Side-chain variants of a minibinder for an Imperialibacter response regulator

The target is a response regulator transcription factor from Imperialibacter.

Target sequence: MNEARILICEDNEAVSTLTKFKLARAGYTSCDIAADGKVARKMIIETPYDLIITDIQMPFFSGLELITYIRNDLGRRTPVIILSSNTDENTVLEGFDREITEFLAKPIVPKELVRRVKKLLRRK

Starting minibinder sequence: MSEEERKRKIKERFEKLEREFGPTKSGDMVPRDVPKSNHEALIEELEKIDEKYQLKLQQNIGSSDHKLADILEEWLKKVEKKIEKFRQ

In silico complex, binder last:
């Protein structure tokens, strides 16, 4: 059993449901969903997640604003996977530590998402 | 049937399906009562179904809740049918 706590920040319920189920089938059964950036921020304060998967575009707070908050306000190095339909990865990742921040272009390939999750949770 | 009730039933079906999967010694999650000789083939088929329906959802992001629910129900039916086939 994998004890990693994962937060999925995605405002589309159908997408997040399928993503959570795919991760559960890969052994990551402790996944929470935040449908907007305000809820996501509250959950991150309350729970020390081991990995965060976030869309860039969400109501209230963007995924980039969430990462900035985690790094600067909370001082945490929680790994993050950013999901975006924008292909300018270098601009999106400017100023972030690329060892703990990864970019994954939409449309998501579930097998690739799982591979990135495993990579980031391996530590070191 | 109301839209809220349909969404609840879909979530219940996902939860029920999730409970059918259990860990193997390798850490892979497989459905109960599937012969070991069929595990790799079933996993591969389920990955194909996942990829197809994740793409379909992404292409329909702006669609109505009814259409997104239709896509999820179709996904559930395909997964359930595939699992049952590999139990034989």
């Amino acid at each position: 059993m994998n004890e990693a706590r994962i937060l999925i920040c995605e405002d589309n319920e159908a997408v997040s449901t399928l993503t959570k189920f795919k991760l559960a089938r890969a052994g990551y059964t402790s996944c929470d969903i935040a449908a907007d950036g305000k809820v996501a921020r509250k959950m991150i304060i309350e729970t020390p997640y081991d990995l965060i998967i976030t869309d860039i575009q969400m109501p209230f707070f963007s995924g980039l604003e969430l990462i900035t908050y985690i790094r600067n306000d909370l001082g945490r190095r929680t790994p993050v996977i950013i999901l975006s339909s924008n292909t300018d990865e270098n601009t999106v990742l400017e100023g972030f530590d690329r060892e703990i921040t990864e970019f994954l272009a939409k449309p998501i390939v579930p097998k690739e998402l799982v591979r990135r999750v495993k990579k980031l949770l391996r530590r070191k | 049937m109301s839209e809220e009730e349909r969404k609840r039933k879909i979530k219940e079906r996902f939860e029920k399906l999730e409970r059918e999967f259990g860990p193997t010694k390798s850490g892979d999650m497989v459905p109960r009562d599937v012969p070991k000789s069929n595990h790799e083939a079933l996993i591969e088929e389920l990955e194909k179904i996942d990829e197809k329906y994740q793409l379909k959802l992404q292409q329909n992001i702006g669609s109505s809740d009814h259409k997104l629910a239709d896509i999820l129900e179709e996904w559930l039916k395909k997964v359930e049918k595939k699992i049952e086939k590999f139990r034989q």

All structures and outcomes here are computed rather than measured, and real binding may differ.

Trial 1. The mutation L55E places a carboxylate in helix 2 of the binder, where leucine rests against P107 in a target loop. When binding is examined for this variant, the predicted result is approximate parity with the parent, the best design so far and here the starting sequence. The glutamate only grazes P107, while binder M29 gains contact with target A26. The leucine contact appears to contribute little, but with no advantage to the change, L55 stays.

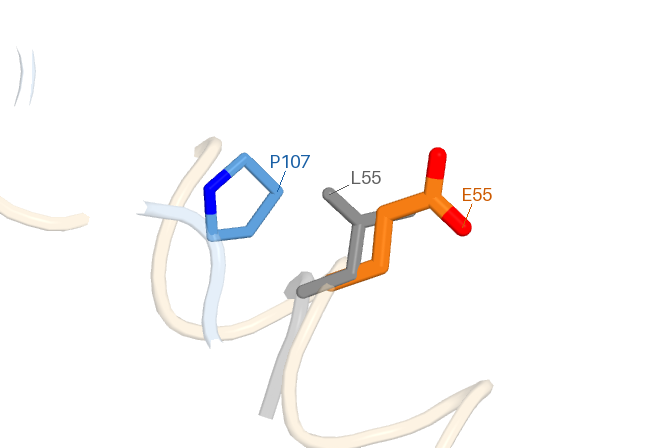
L55E beside target P107, with the old side chain in gray, the new one in orange and the target residue in blue. Here and below, any dashes link polar atoms that lie close in one sampled model; the text follows the consensus of the predictions, so the two can differ.

Trial 2. L57F enlarges a helix 2 leucine that lies against A14, V15 and L18, a nonpolar patch on a target helix. The predicted consequence is weakened binding, and leucine is retained. Phenylalanine reaches the same residues, but binder L68 loses contact with target A14, and binder W75 with target F21. The rigid ring probably fits this patch only at the expense of neighbouring side chains.

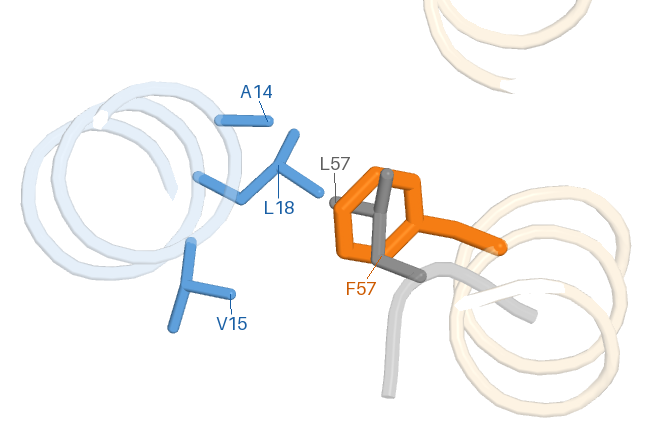
L57F with target A14, V15 and L18.

Trial 3. D50Q replaces a helix 2 aspartate that forms salt bridges with target K22 and R25 and touches target P110. Introducing it sharply decreases predicted affinity, so D50 stays. The variant cannot be placed reliably on the target, which leaves its contacts unknown. A carboxylate between these basic residues is plausibly an anchor for the interface, although glutamine alters both charge and length, and the effects cannot be separated.

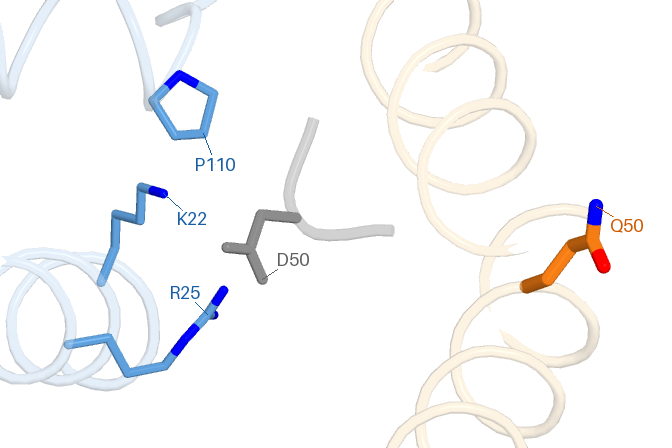
D50Q laid onto the parent's pose, with target K22, R25 and P110.

Trial 4. I61Q puts an amide in a binder loop, where isoleucine contacts target N12 and V15. Binding is estimated to be essentially unchanged, and the parent stands. Glutamine gives up those contacts and only brushes target K106. Binder Q54 and L68 also part from target P110 and A14, respectively, while binder F21 meets target F21. This tolerance suggests that the interface does not depend on nonpolar packing by this loop residue.

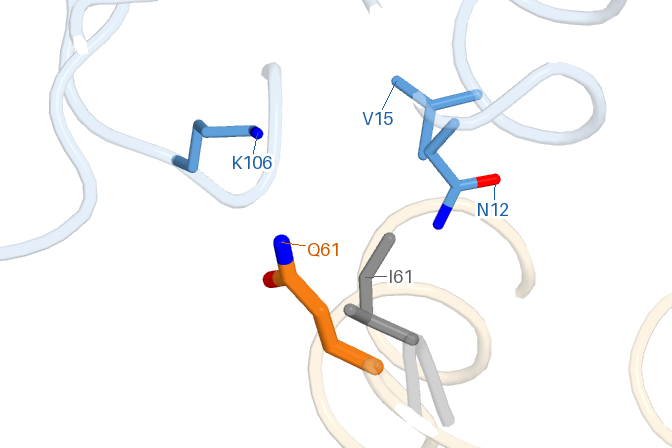
I61Q with target N12, V15 and K106.

Trial 5. L57H returns to the binder leucine that covers target A14, V15 and L18. The computed result for binding is a large loss relative to the parent, and the mutation is discarded. No dependable bound arrangement emerges. A likely explanation is that histidine combines an awkward ring shape with polar nitrogens, which would shed water without finding hydrogen-bond partners among these nonpolar side chains. That would account for a heavier penalty than with phenylalanine.

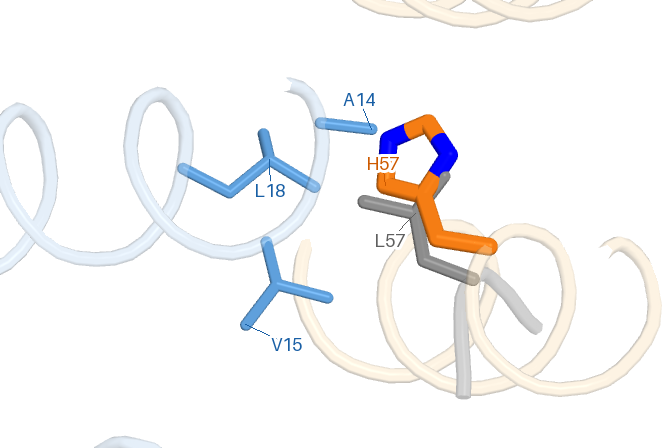
L57H with target A14, V15 and L18.

Trial 6. E47D removes a methylene from a helix 2 glutamate that lies against target K111 and forms a salt bridge with it. The predicted consequence is strengthened binding, and the variant becomes the parent. Aspartate keeps both interactions and adds salt bridges with target K22 and R25. Elsewhere, binder M29 gains a backbone-to-backbone hydrogen bond with target R25, and binder F21 settles against target F21 and A24. In exchange, binder D50 loses its bridge to target K22, and binder E18 and L68 loosen from target F21 and A14, respectively. Since the charge is the same, the shorter side chain probably fits better among the target's basic residues.

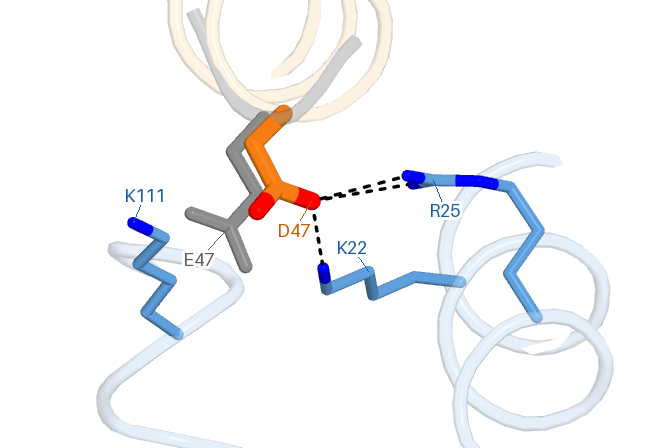
E47D with target K22, R25 and K111.

Trial 7. G27W adds an indole to strand 2 of the binder, where glycine makes only glancing contact with target A26 and G27. Introducing it decreases the expected affinity, so glycine is kept. Despite its size, tryptophan merely skims target R25, A26 and G27. The contacts do not explain the loss, though the strand may need glycine's conformational freedom.

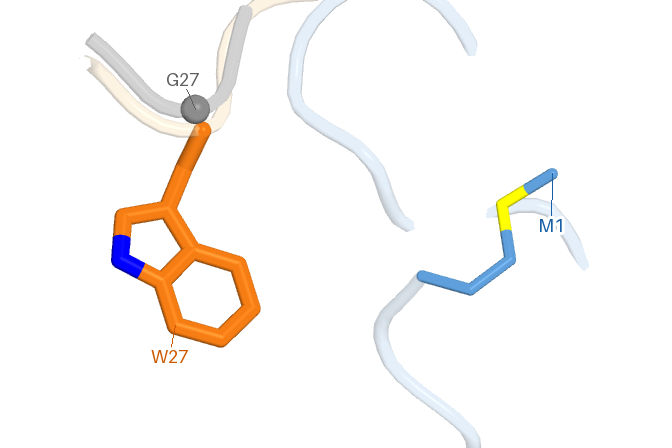
Binder mutation G27W with target M1.

Trial 8. L68M alters a helix 3 leucine that scarcely reaches target N12 and A14 in the current parent. The mutation is estimated to boost binding and is carried forward, giving E47D/L68M. Methionine sits against target A14, and binder Q54 gains contact with target I108. Alanine protrudes little from its helix, so a longer, flexible side chain may close a gap that branched leucine leaves open.

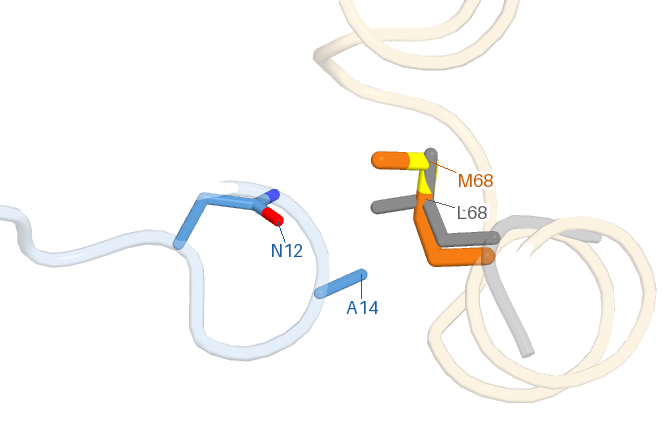
L68M with target N12 and A14.

Trial 9. L57V shortens the binder leucine that spans target A14, V15 and L18. In predicted binding, the result is near parity with the parent, which keeps L57. Valine retains only A14, but binder Y53 and L72 now contact target L18. Binder D50 also meets target F21, while binder F21 leaves target A24. Neighbours seem able to compensate for a smaller aliphatic residue at position 57, whereas both ring-bearing replacements were unfavorable in the earlier parent.

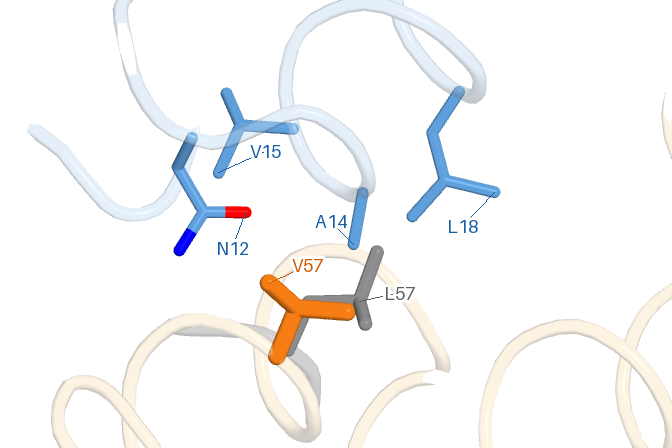
L57V with target N12, A14, V15 and L18.

Trial 10. Q54M replaces a helix 2 glutamine that lies among target L18, I108 and P110 and hydrogen-bonds to target T19. The modelled consequence is stronger binding, and the parent becomes E47D/Q54M/L68M. Methionine gives up the hydrogen bond but nestles against all of these residues. Binder D50 regains its salt bridge with target K22, and binder Q58 hydrogen-bonds to the backbone of target I108, although Q58 leaves target K106 and binder I61 leaves target N12. The site is largely nonpolar, so a thioether is probably less costly to bury there than an amide.

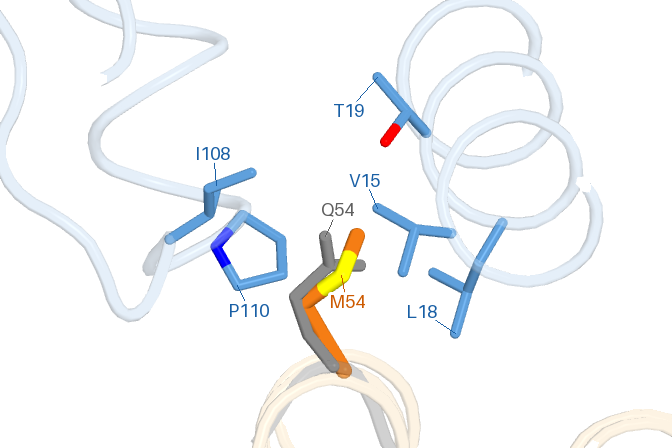
Q54M with target V15, L18, T19, I108 and P110.

Trial 11. E18W substitutes a large aromatic residue for a helix 1 glutamate that touches target A24. Introducing it leaves predicted affinity about the same, and it is not adopted. Tryptophan spreads over target F21, A24 and R25, and binder I61 gains contact with target V15. However, binder D47 loses its salt bridge with target K111, and binder M29 and D50 lose packing against target G27 and K22, respectively. The broader local contact may be offset by these losses.

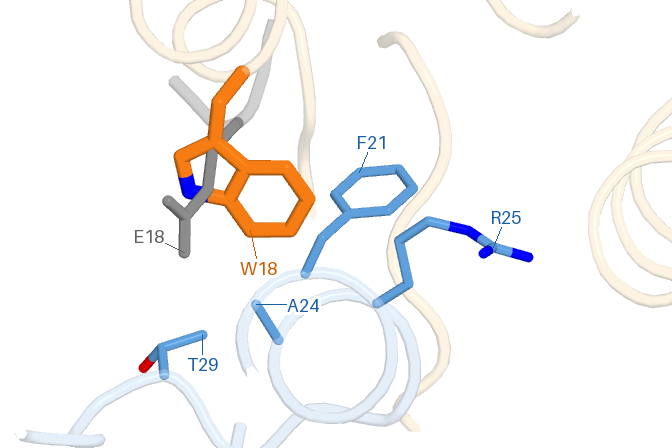
E18W with target F21, A24, R25 and T29.

Trial 12. W75Y exchanges indole for phenol in helix 3, where tryptophan lies against target L18 and F21. The calculation indicates improved binding, and the mutation joins the parent. Tyrosine preserves both contacts and adds a hydrogen bond to target R25. In helix 1, binder K11, F14 and E18 gain packing against target E13, T17 and F21, respectively, while binder L72 leaves T17. Tyrosine appears to suit this boundary, with its ring on the nonpolar surface and its hydroxyl within reach of the arginine.

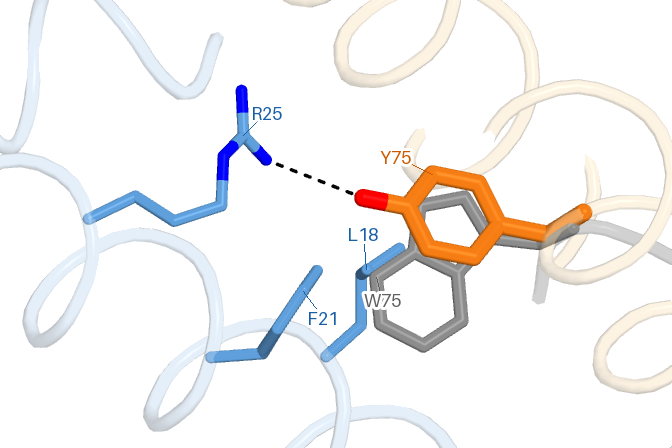
W75Y with target L18, F21 and R25.

Trial 13. D65E lengthens an acidic residue in helix 3 that has no persistent contact with the target. Computed binding for the variant is about level with the parent, so D65 remains. Glutamate finds no lasting partner either, consistent with a conservative change outside the interface.

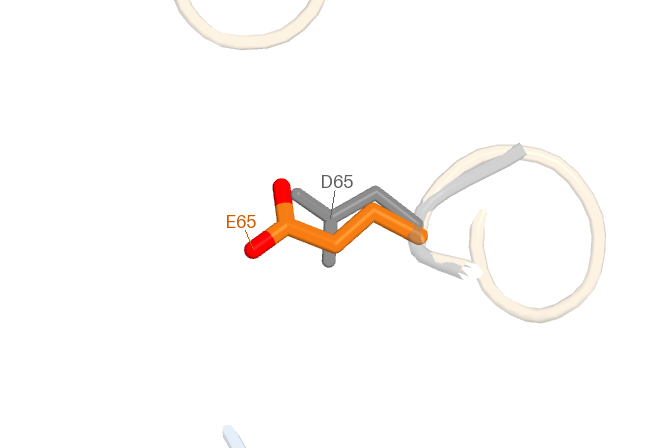
D65E, with no target residue near enough to be drawn.

Trial 14. D28N neutralizes a strand 2 aspartate at the fringe of target R25 and A26. The expected consequence is preserved binding, and the parent is unchanged. Asparagine makes the same marginal contacts. Merely lying near an arginine apparently does not make this charge important, in contrast to binder D50, which forms a salt bridge with it.

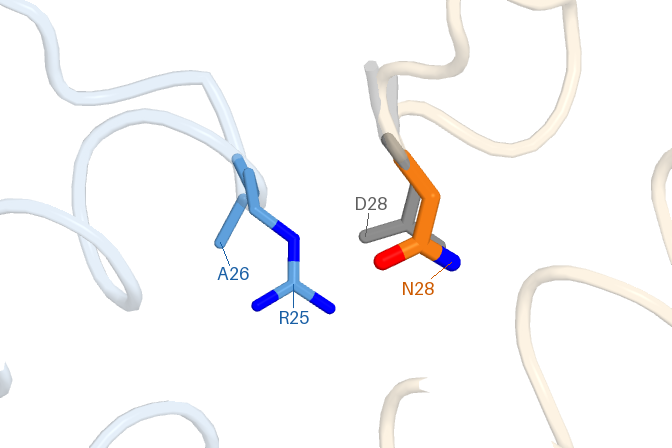
D28N with target R25 and A26.

Trial 15. E51I puts a branched nonpolar residue in helix 2, where glutamate lightly brushes target V109 and P110. Introducing it has little effect on modelled affinity, and E51 is kept. Isoleucine makes only a faint contact with P110. The position probably lies too far from this nonpolar surface for added hydrophobicity to help.

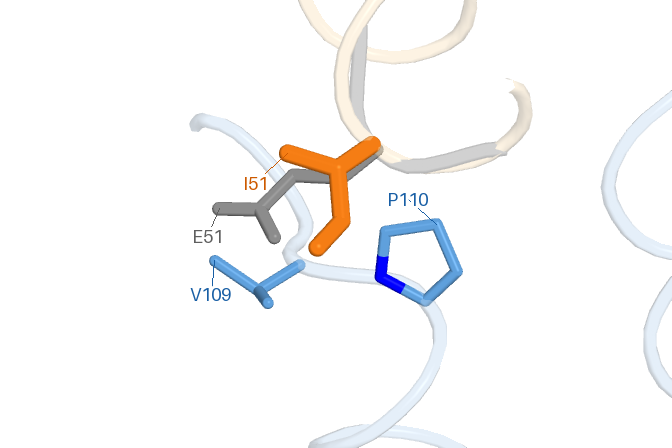
E51I with target V109 and P110.

Trial 16. F21M replaces the binder's strand 1 phenylalanine, which leans on target R25. Binding is estimated to stay much the same, and phenylalanine is retained. Methionine also lies against R25, and binder D47 picks up a salt bridge with that arginine. Nonpolar contact seems sufficient here, with no specific need for an aromatic ring.

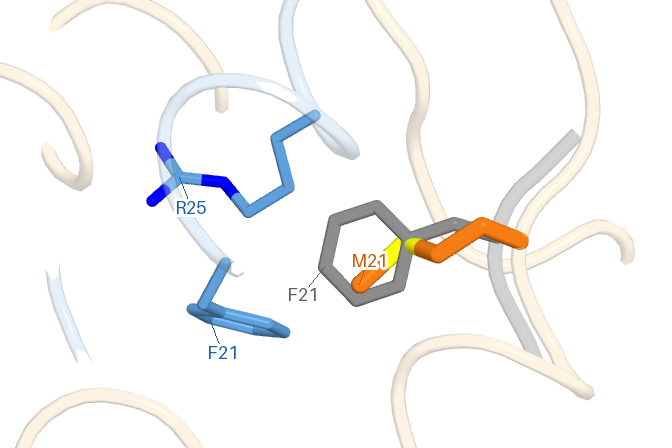
Binder mutation F21M with target F21 and R25.

Trial 17. D47N removes the charge from a binder aspartate that, in the current parent, forms a salt bridge with target K22 and rests against target K111. The predicted result is binding on a par with the parent, which keeps D47. Asparagine hydrogen-bonds to K22, while binder E51 gains packing against target P110 and a hydrogen bond to the backbone of K111. Taken with E47D, this suggests that a short polar side chain matters more at position 47 than a formal charge.

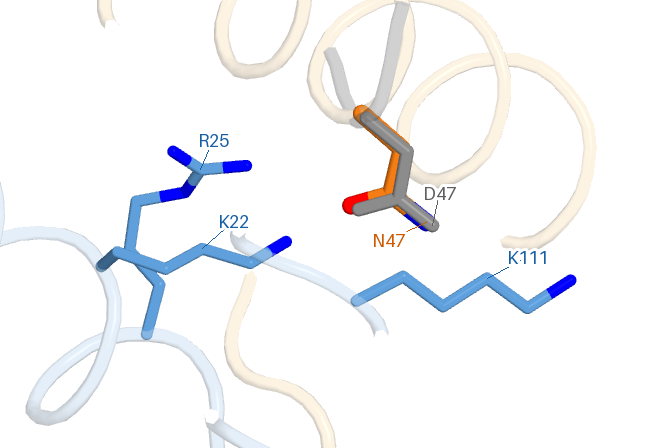
D47N with target K22, R25 and K111.

The best design overall is E47D/Q54M/L68M/W75Y. Its predicted binding is far better than that of the starting design, and its interface is modelled with confidence.

Final sequence: MSEEERKRKIKERFEKLEREFGPTKSGDMVPRDVPKSNHEALIEELDKIDEKYMLKLQQNIGSSDHKMADILEEYLKKVEKKIEKFRQ

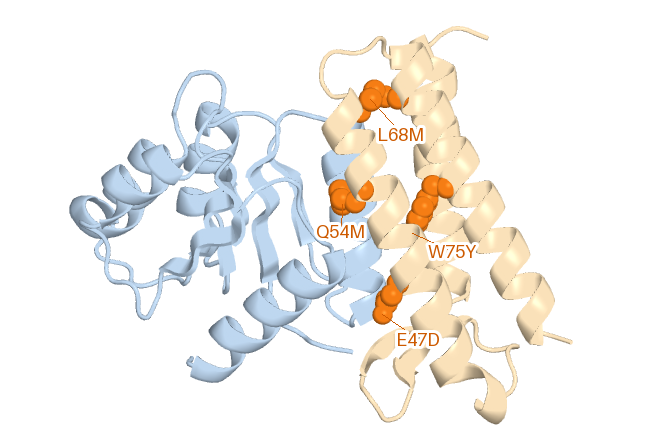
The whole final complex, with the target in pale blue, the binder in pale orange and the side chains that differ from the start as orange spheres.

Against the target's nonpolar surface, the predictions favor side chains matched in shape and reach. These are methionine at binder position 54, among target L18, T19, I108 and P110; methionine at 68, against target A14; and leucine or valine at 57, on the patch formed by target A14, V15 and L18. Binder F14 and L17 cover target F21, and binder M29 and Q58 hydrogen-bond to the target backbone, although no trial tests these positions directly.

Around target K22, R25 and K111, the predictions favor aspartate at binder position 50 and a short polar residue, aspartate or asparagine, at 47. Tyrosine at 75 links the nonpolar and basic regions by covering target L18 and F21 while hydrogen-bonding to R25. Binder positions 18, 21, 28, 51, 55, 61 and 65 each tolerate the substitution tried, without clear benefit. The changes to avoid, on these predictions, are phenylalanine at binder position 57, tryptophan in place of binder G27 and, above all, histidine at 57 or glutamine in place of binder D50.